# Tuning an antibody against a bacterial FkbP-type isomerase

The target was a bacterial FkbP-type 22 kDa peptidyl-prolyl cis-trans isomerase, or possibly one domain of it.

Target sequence: MTTPTFDTIEAQASYGIGLQVGQQLSESGLEGLLPEALVAGIADALEGKHPAVPVDVVHRALREIHERADAVRRQRFQTMAAEGVKYLEEKRQKRRCK

Starting antibody Fv, with heavy (H:) and light (L:) chains each numbered sequentially: VH: QVQLQQSGPRLVRPSQTLSLTCAISGDSISKAYAEWSWIRQSPSRGLEWLGRTLYFVKWNNKYAVSVESRITVNPDTSRNQFTLQLNSVTPEDTALYYCAREDYDIDTGELLFYWGQGTLVTVSS VL: QSALTQPASVSGSPGQSITISCTGTSSDVRREKYIHWYQQHPDKAPKVLLYEDSKRPSGVSSRFSGSKSGNTASLTISGLQAEDQADYHCQSTGTFSRSVFGGGTKLTVL

This is the structural model for those sequences.
Amino acid sequence: MTTPTFDTIEAQASYGIGLQVGQQLSESGLEGLLPEALVAGIADALEGKHPAVPVDVVHRALREIHERADAVRRQRFQTMAAEGVKYLEEKRQKRRCK
Amino acid sequence: QVQLQQSGPRLVRPSQTLSLTCAISGDSISKAYAEWSWIRQSPSRGLEWLGRTLYFVKWNNKYAVSVESRITVNPDTSRNQFTLQLNSVTPEDTALYYCAREDYDIDTGELLFYWGQGTLVTVSS
Amino acid sequence: QSALTQPASVSGSPGQSITISCTGTSSDVRREKYIHWYQQHPDKAPKVLLYEDSKRPSGVSSRFSGSKSGNTASLTISGLQAEDQADYHCQSTGTFSRSVFGGGTKLTVL
């Protein structure tokens, strides 16, 4: 295991901020985020650059990935609800047979 | 067809809080990354952007520096509306207030702008 | 007080071209910032004419064009018509930035 080269206060603080952002993103439900693209966006913002990707394309991508996360959450809820109904129905049938 | 309908008082006393509501039809306020803004206009300052909210994972707010300590923009998803709250008003806050929505058309990539009808608010004793 | 400077008024005769300037700092006009232009007739809300420096929405005449050079954005109206008499506003905004409007320009058609 190689040791990271973050040996200044600035580098260590920056890495810590990155960990916090990464944890928040992992909890967001957004899938398929690419770390190198995230870093490029952060670097461009810190340097005050115009986006490398047209703004309308960025907004469309953000909406799509957000909607994908919402769809997965809705599907998981529907699956859990159906399993609960099935469990209750099976328990009711067993009582009748006994 | 997106429409923004404003409501709120036309007269507010100095030191009180100004509250305005913008009700939305034809779109959801929680549509990801659409911007919901408040803007005001007065003869002395012209158009002045006050702030906005948008939804992406959570609600994200940005306010103009000049009002940052006194302003709140609140979404209300259950009523499909958003509000402006401006605390500690003075006569300098007398203005025509607009709510606005900005978002990109998914098909054309065109940035679409929608404005409410405007609410003239007077701050006076 | 506006951070973007526009002339208070401009005038032109029908058929002429006029240009309205919008000048700010590098952080207002150049760094990750875009300029939107609005037309406002009396007693009406502003209507967007151009967004992101020079892009024209559907339904806006090609007589309206925009450009940006250095710390100055410009709105050009060619073939001036009587209905172009209105107030014109520039707005600086960015993808994740605060926004600011210019002071506005009153266009008179002679």
């Amino acid at each position: 295991m190689t040791t990271p080269t973050f040996d200044t206060i600035e580098a260590q603080a920056s890495y810590g901020i990155g960990l916090q952002v990464g944890q928040q993103l992992s909890e967001s439900g957004l899938e398929g985020l690419l770390p190198e693209a995230l870093v490029a966006g952060i670097a461009d913002a810190l340097e005050g650059k115009h986006p490398a990707v047209p703004v309308d394309v960025v907004h469309r991508a953000l909406r799509e990935i957000h909607e994908r996360a919402d769809a997965v959450r809705r599907q998981r809820f529907q699956t859990m609800a159906a399993e609960g109904v099935k469990y209750l129905e099976e328990k009711r049938q067993k009582r009748r047979c006994k | 067809q997106v429409q923004l309908q404003q409501s709120g008082p036309r007269l507010v006393r100095p030191s009180q809080t100004l509250s305005l509501t913008c009700a939305i039809s034809g779109d959801s306020i929680s549509k990801a990354y659409a911007e919901w803004s408040w803007i005001r206009q007065s003869p002395s300052r012209g158009l002045e952007w006050l702030g906005r909210t948008l939804y992406f994972v959570k609600w994200n707010n940005k306010y103009a520096v000049s009002v940052e300590s006194r302003i709140t923009v609140n979404p209300d998803t259950s009523r499909n509306q958003f509000t402006l709250q401006l605390n500690s008003v003075t006569p300098e806050d007398t203005a025509l207030y607009y709510c606005a929505r900005e978002d990109y058309d998914i098909d054309t990539g065109e940035l679409l702008f929608y404005w409410g009808q405007g609410t003239l608010v007077t701050v006076s004793s | 007080q506006s951070a973007l400077t526009q002339p208070a008024s401009v005038s032109g005769s029908p058929g002429q071209s006029i240009t309205i300037s919008c000048t700010g700092t590098s952080s207002d006009v150049r760094r990750e910032k875009y300029i939107h232009w609005y037309q406002q007739h009396p007693d009406k809300a502003p209507k967007v004419l151009l967004y992101e420096d020079s892009k024209r929405p559907s339904g806006v005449s090609s007589r309206f064009s925009g450009s940006k050079s250095g710390n100055t954005a410009s709105l050009t109206i060619s073939g001036l018509q009587a209905e172009d008499q209105a107030d014109y506003h520039c707005q600086s905004t960015g993808t994740f930035s605060r926004s600011v409007f210019g002071g506005g320009t009153k266009l008179t058609v002679l």

All structures and outcomes described here were computed rather than measured, so they remain unverified predictions.

## Mutant 1: H:G109I

With H:G109I, predicted affinity sank below that of the starting design, which remained the current lead. H:Gly109, in CDR-H3, had only grazed target Asp56, and with isoleucine there the antibody could not be placed reliably on the target. The loop may have needed glycine's flexibility or lacked room for a branched side chain.

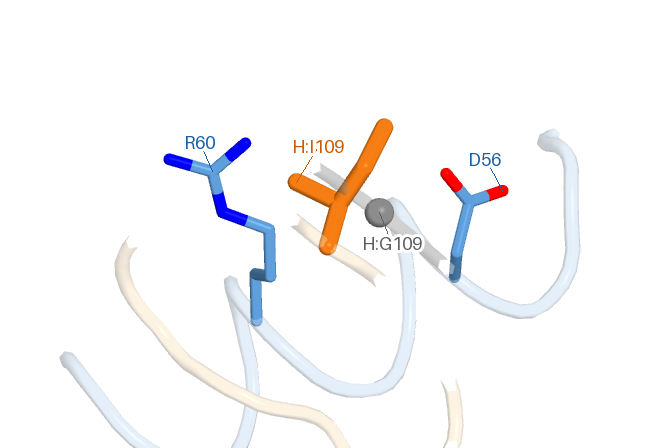
H:G109I near target Asp56 and Arg60, with the old side chain in gray, the new one in orange and target residues in blue. Each close-up shows one of several predicted models, with close polar atoms joined by dashes; the text follows the consensus of the predictions, so the two can differ.

## Mutant 2: H:A32E

An antibody carrying H:A32E was expected to underperform the current lead, and the substitution was dropped. H:Ala32, in CDR-H1, had rested against target Arg63 and His66 and made a backbone hydrogen bond to Arg63. Glutamate might seem a natural partner for arginine, but it gave no trustworthy model of the complex. A small side chain probably fitted this spot better than a long, charged one.

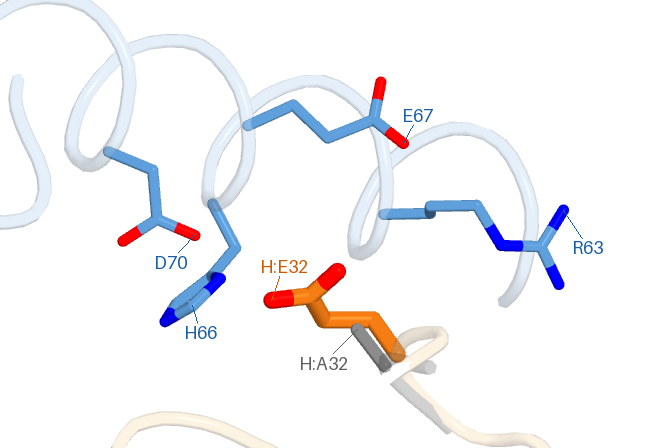
H:A32E with target Arg63, His66, Glu67 and Asp70.

## Mutant 3: L:E32Q

The L:E32Q mutant showed predicted binding on par with the current lead and was not kept. L:Glu32, in CDR-L1, had skimmed the target loop of Gly48, Lys49 and His50. Its neutral counterpart, glutamine, settled against target Ala45 and Gly48 and hydrogen-bonded to the backbone of Lys49. The extra contacts brought no clear benefit.

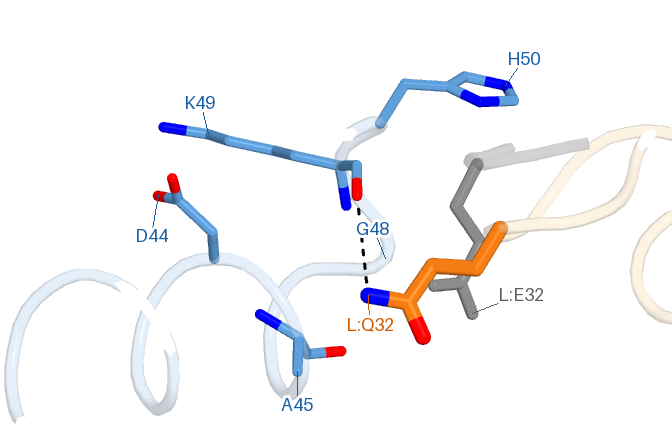
L:E32Q with target Asp44, Ala45, Gly48, Lys49 and His50.

## Mutant 4: L:E32Y

Between the current lead and the L:E32Y mutant, the better predicted binder was the mutant, which took over. Where glutamate had hardly reached the target loop, L:Tyr32 lay against target Gly48, and their backbones shared a hydrogen bond. Nearby, L:Arg30 lost its backbone hydrogen bond to target His50.

Glycine leaves the main chain exposed, offering a surface that can suit a flat ring. Since glutamine had also removed the charge without helping, the gain probably came from tyrosine's shape and the backbone pairing.

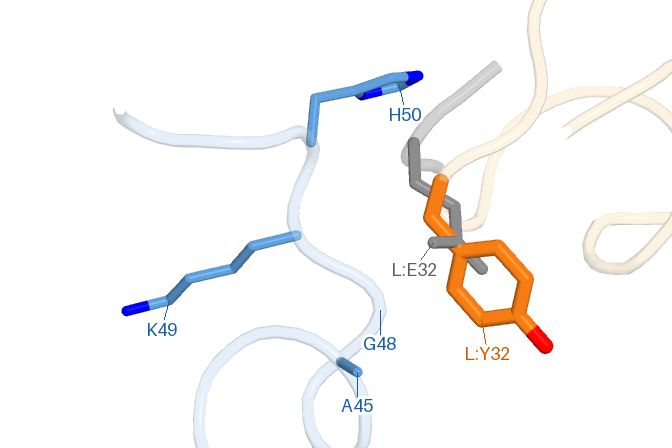
L:E32Y with target Ala45, Gly48, Lys49 and His50.

## Mutant 5: L:E52W

In the L:E52W mutant, modelled binding was weaker than in the current lead, so glutamate stayed. L:Glu52, in CDR-L2, had lightly brushed target Val55, whereas tryptophan pressed against Asp56 and His59.

Those two target residues were already partners of H:Tyr104, which lost its packing against Val55 and Asp56 and instead met Arg60 and made a backbone hydrogen bond to Arg63. H:Ala32 also lost its packing against target Arg63, while L:Tyr32 picked up target Ala45. The bulky indole seemed to disrupt more than it added.

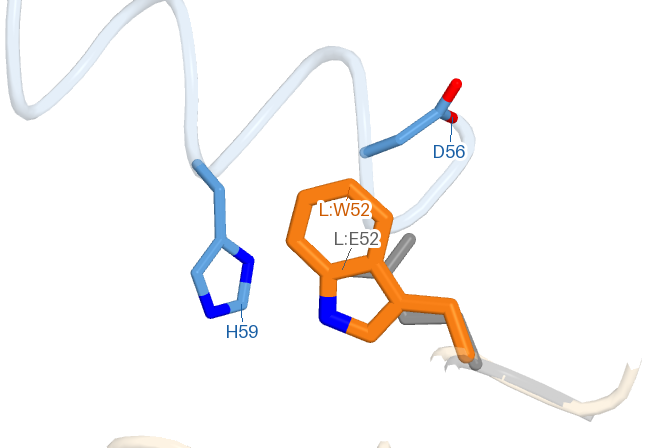
L:E52W near target Asp56 and His59, with the old binder laid onto the new pose.

## Mutant 6: L:Y34E

The prediction for L:Y34E was a large loss of affinity, and the current lead stood. L:Tyr34, in CDR-L1, had covered target His50, Pro51 and Val55; with glutamate, no dependable binding arrangement emerged. An aromatic ring suits such a largely nonpolar patch, whereas a carboxylate would probably cover less of it and be costly to bury.

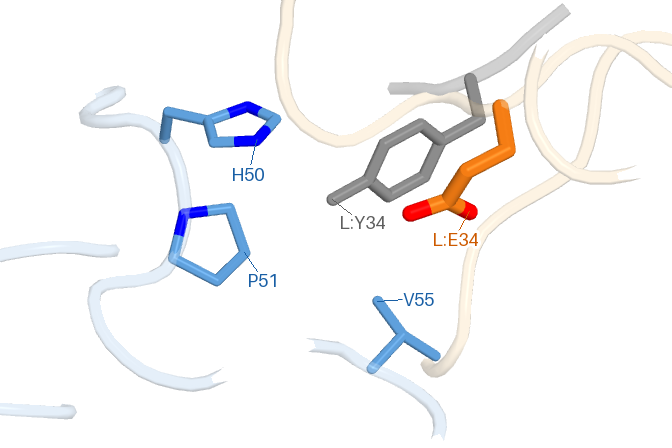
L:Y34E with target His50, Pro51 and Val55.

## Mutant 7: H:Y104V

With H:Y104V, computed affinity fell far below that of the current lead, so tyrosine was retained. From CDR-H3, H:Tyr104 had spanned Val55, Asp56 and His59, about one turn of a target helix. The valine mutant could not be positioned with any certainty. Valine is hydrophobic too, but was presumably too short to bridge these residues.

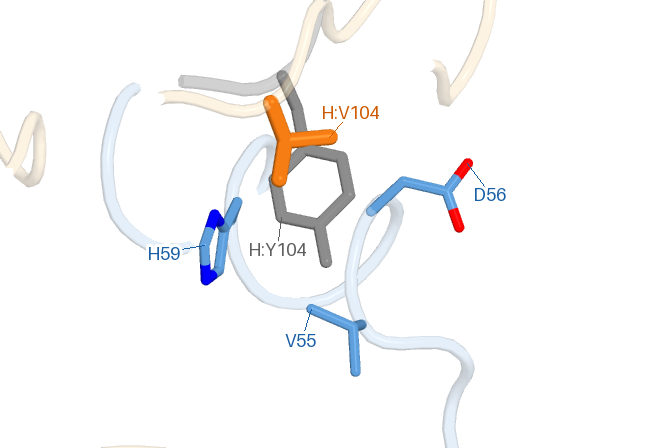
H:Y104V with target Val55, Asp56 and His59.

## Mutant 8: H:K31W

With H:K31W included, the antibody was predicted to track the current lead closely, and the substitution was not adopted. H:Lys31, in CDR-H1, had leaned on target Arg63, putting two positive charges close together. Tryptophan kept the contact and removed the charge. The repulsion may have been mild to begin with, or the large ring may have brought an offsetting cost.

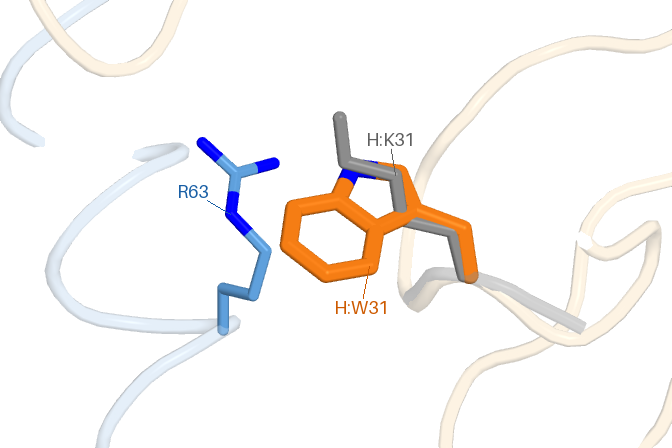
H:K31W beside target Arg63.

## Mutant 9: H:F56H

The H:F56H mutant showed far weaker predicted binding than the current lead and was set aside. H:Phe56, in CDR-H2, had nestled among target Leu30, Leu62 and His66. With histidine, the model found no convincing way to seat the antibody. The smaller, more polar ring was probably a poor match for the two leucines.

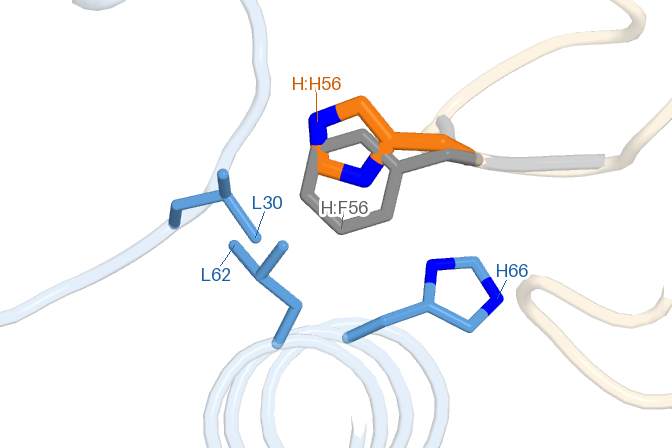
H:F56H with target Leu30, Leu62 and His66.

## Mutant 10: H:I106D

Of the current lead and the H:I106D mutant, the one expected to bind better was the mutant, and it was carried forward. H:Ile106, in CDR-H3, had rested against target Arg60. Aspartate made a backbone hydrogen bond to that residue and a salt bridge to target Arg63. A negative charge suits a helix face bearing two arginines, making the salt bridge the likeliest source of the gain.

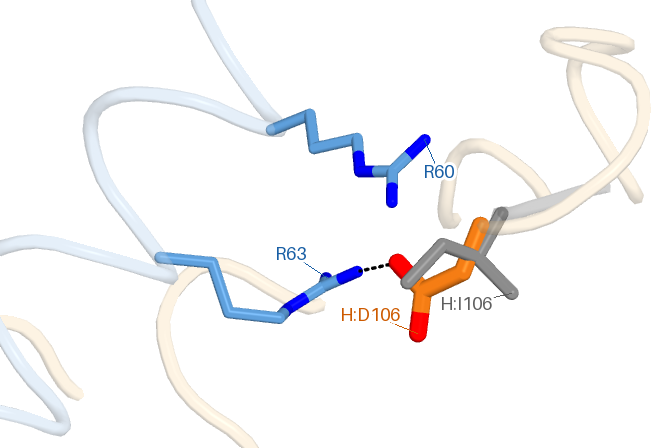
H:I106D with target Arg60 and Arg63.

## Mutant 11: H:F56I

In the H:F56I mutant, the modelled grip on the target was much weaker than in the current lead, so phenylalanine stayed. Its ring had engaged target Leu30, Leu62 and His66, but isoleucine managed only a glancing contact with His66. L:Glu52 also lost the packing it by then had against target Val55. Together with the histidine result, this suggested that the site needed both the reach and the nonpolar face of phenylalanine.

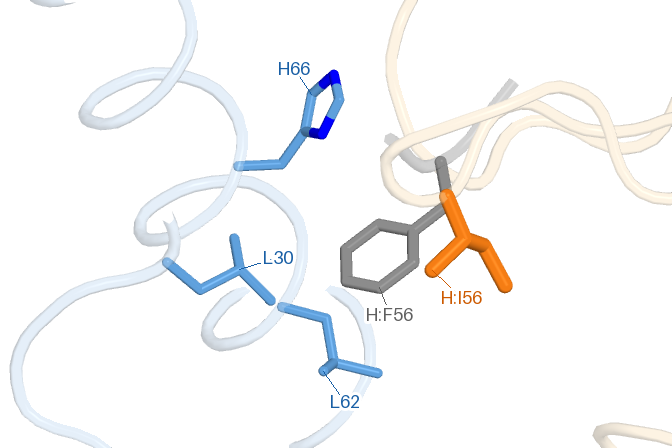
H:F56I with target Leu30, Leu62 and His66.

## Mutant 12: L:T95A

L:T95A was predicted to be affinity-neutral, leaving the current lead unchanged. L:Thr95, in CDR-L3, had made only marginal contact with target His59, and alanine had no consistent target partner. Threonine's hydroxyl and methyl groups apparently contributed little in this background.

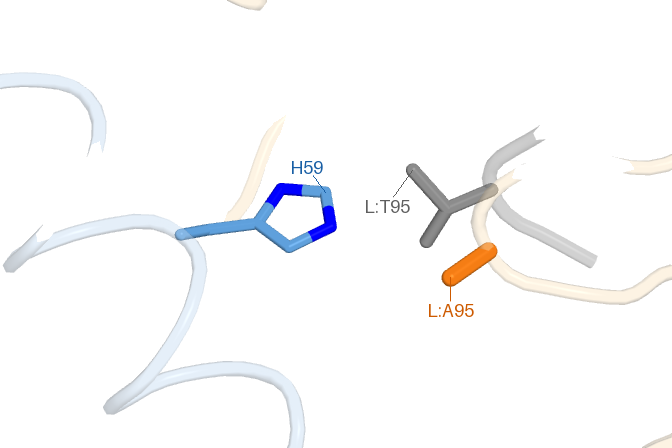
L:T95A near target His59.

## Mutant 13: H:Y33M

With H:Y33M, predicted affinity rose above that of the current lead, and the mutant replaced it. In CDR-H1, both H:Tyr33 and H:Met33 sat against target His59 and Leu62, so the contacts alone did not explain the gain. Flexible, nonpolar methionine may have followed the helix surface more closely than a rigid ring.

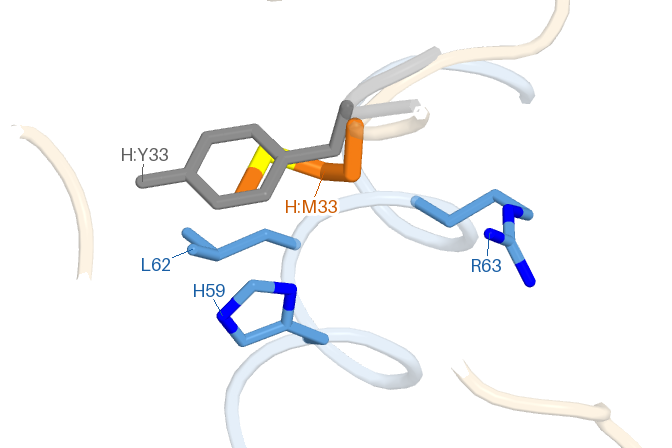
H:Y33M with target His59, Leu62 and Arg63.

## Mutant 14: H:M33G

An antibody carrying H:M33G was expected to fall far short of the current lead, so methionine was kept. Glycine made a backbone hydrogen bond to target His59 but gave up the packing against His59 and Leu62, and L:Glu52 lost its packing against target Val55. The hydrogen bond apparently could not replace a side chain filling that space, and glycine may also have loosened the loop.

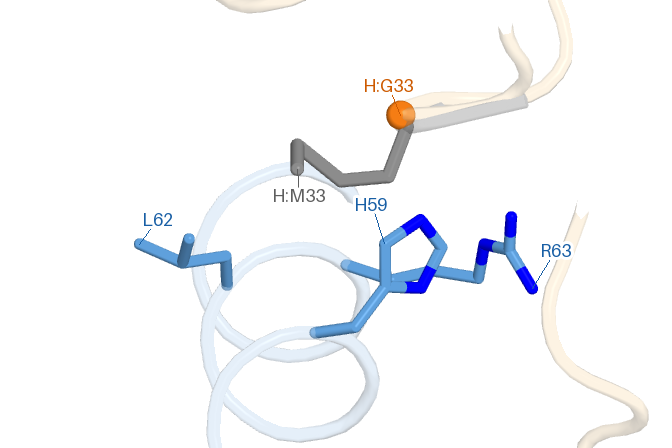
H:M33G with target His59, Leu62 and Arg63.

## Mutant 15: H:Y104F

The H:Y104F mutant showed computed binding level with the current lead, which kept its tyrosine. Phenylalanine covered the same target residues: Val55, Asp56 and His59. Set beside the large predicted loss with valine, this implied that the ring mattered and the hydroxyl was dispensable.

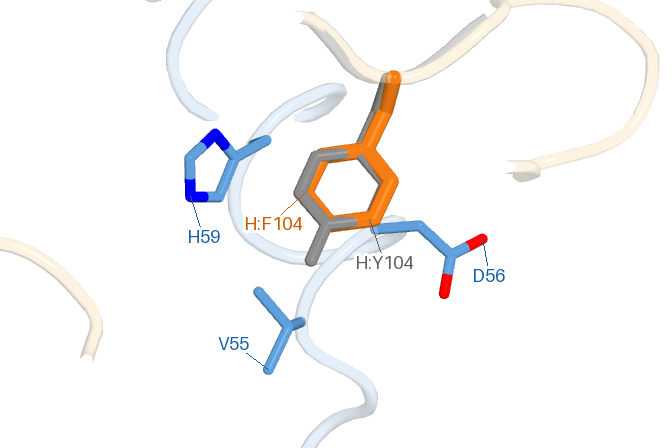
H:Y104F with target Val55, Asp56 and His59.

## The final design

The best design combined L:E32Y/H:I106D/H:Y33M and was predicted to bind far better than the start, with a confidently modelled interface. In that model, H:Asp106 kept its salt bridge to target Arg63, though not its hydrogen bond to Arg60.

Final sequence: VH: QVQLQQSGPRLVRPSQTLSLTCAISGDSISKAMAEWSWIRQSPSRGLEWLGRTLYFVKWNNKYAVSVESRITVNPDTSRNQFTLQLNSVTPEDTALYYCAREDYDDDTGELLFYWGQGTLVTVSS VL: QSALTQPASVSGSPGQSITISCTGTSSDVRRYKYIHWYQQHPDKAPKVLLYEDSKRPSGVSSRFSGSKSGNTASLTISGLQAEDQADYHCQSTGTFSRSVFGGGTKLTVL

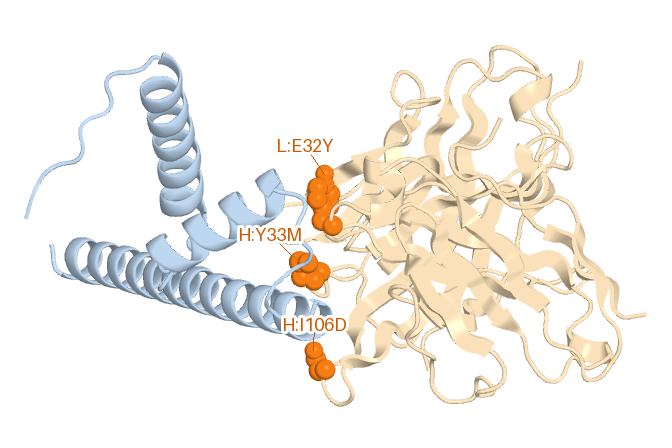
The final complex, with the target in pale blue, the binder in pale orange and side chains that differ from the start as orange spheres.

## What this target wants from a binder

The predictions favored an interface carried by four substantial side chains. Three were aromatic: H:Phe56 against target Leu30, Leu62 and His66; tyrosine or phenylalanine at H:104 across target Val55, Asp56 and His59; and L:Tyr34 over target His50 and Val55. The fourth was H:Met33 against target His59 and Leu62, preferred there to tyrosine.

Around that core, they favored L:Tyr32 on target Gly48 and the acidic H:Asp106, which joined H:Asp103 in pairing with target Arg63. Placement of charge mattered, since glutamate at H:32, near the same arginine, fared worse than alanine. H:31 and L:95 each tolerated the one substitution tried.

The predictions argued against enlarging H:Ala32 or H:Gly109, crowding H:Tyr104 with a bulky residue at L:52, or trading the core side chains for short, branched or markedly more polar ones.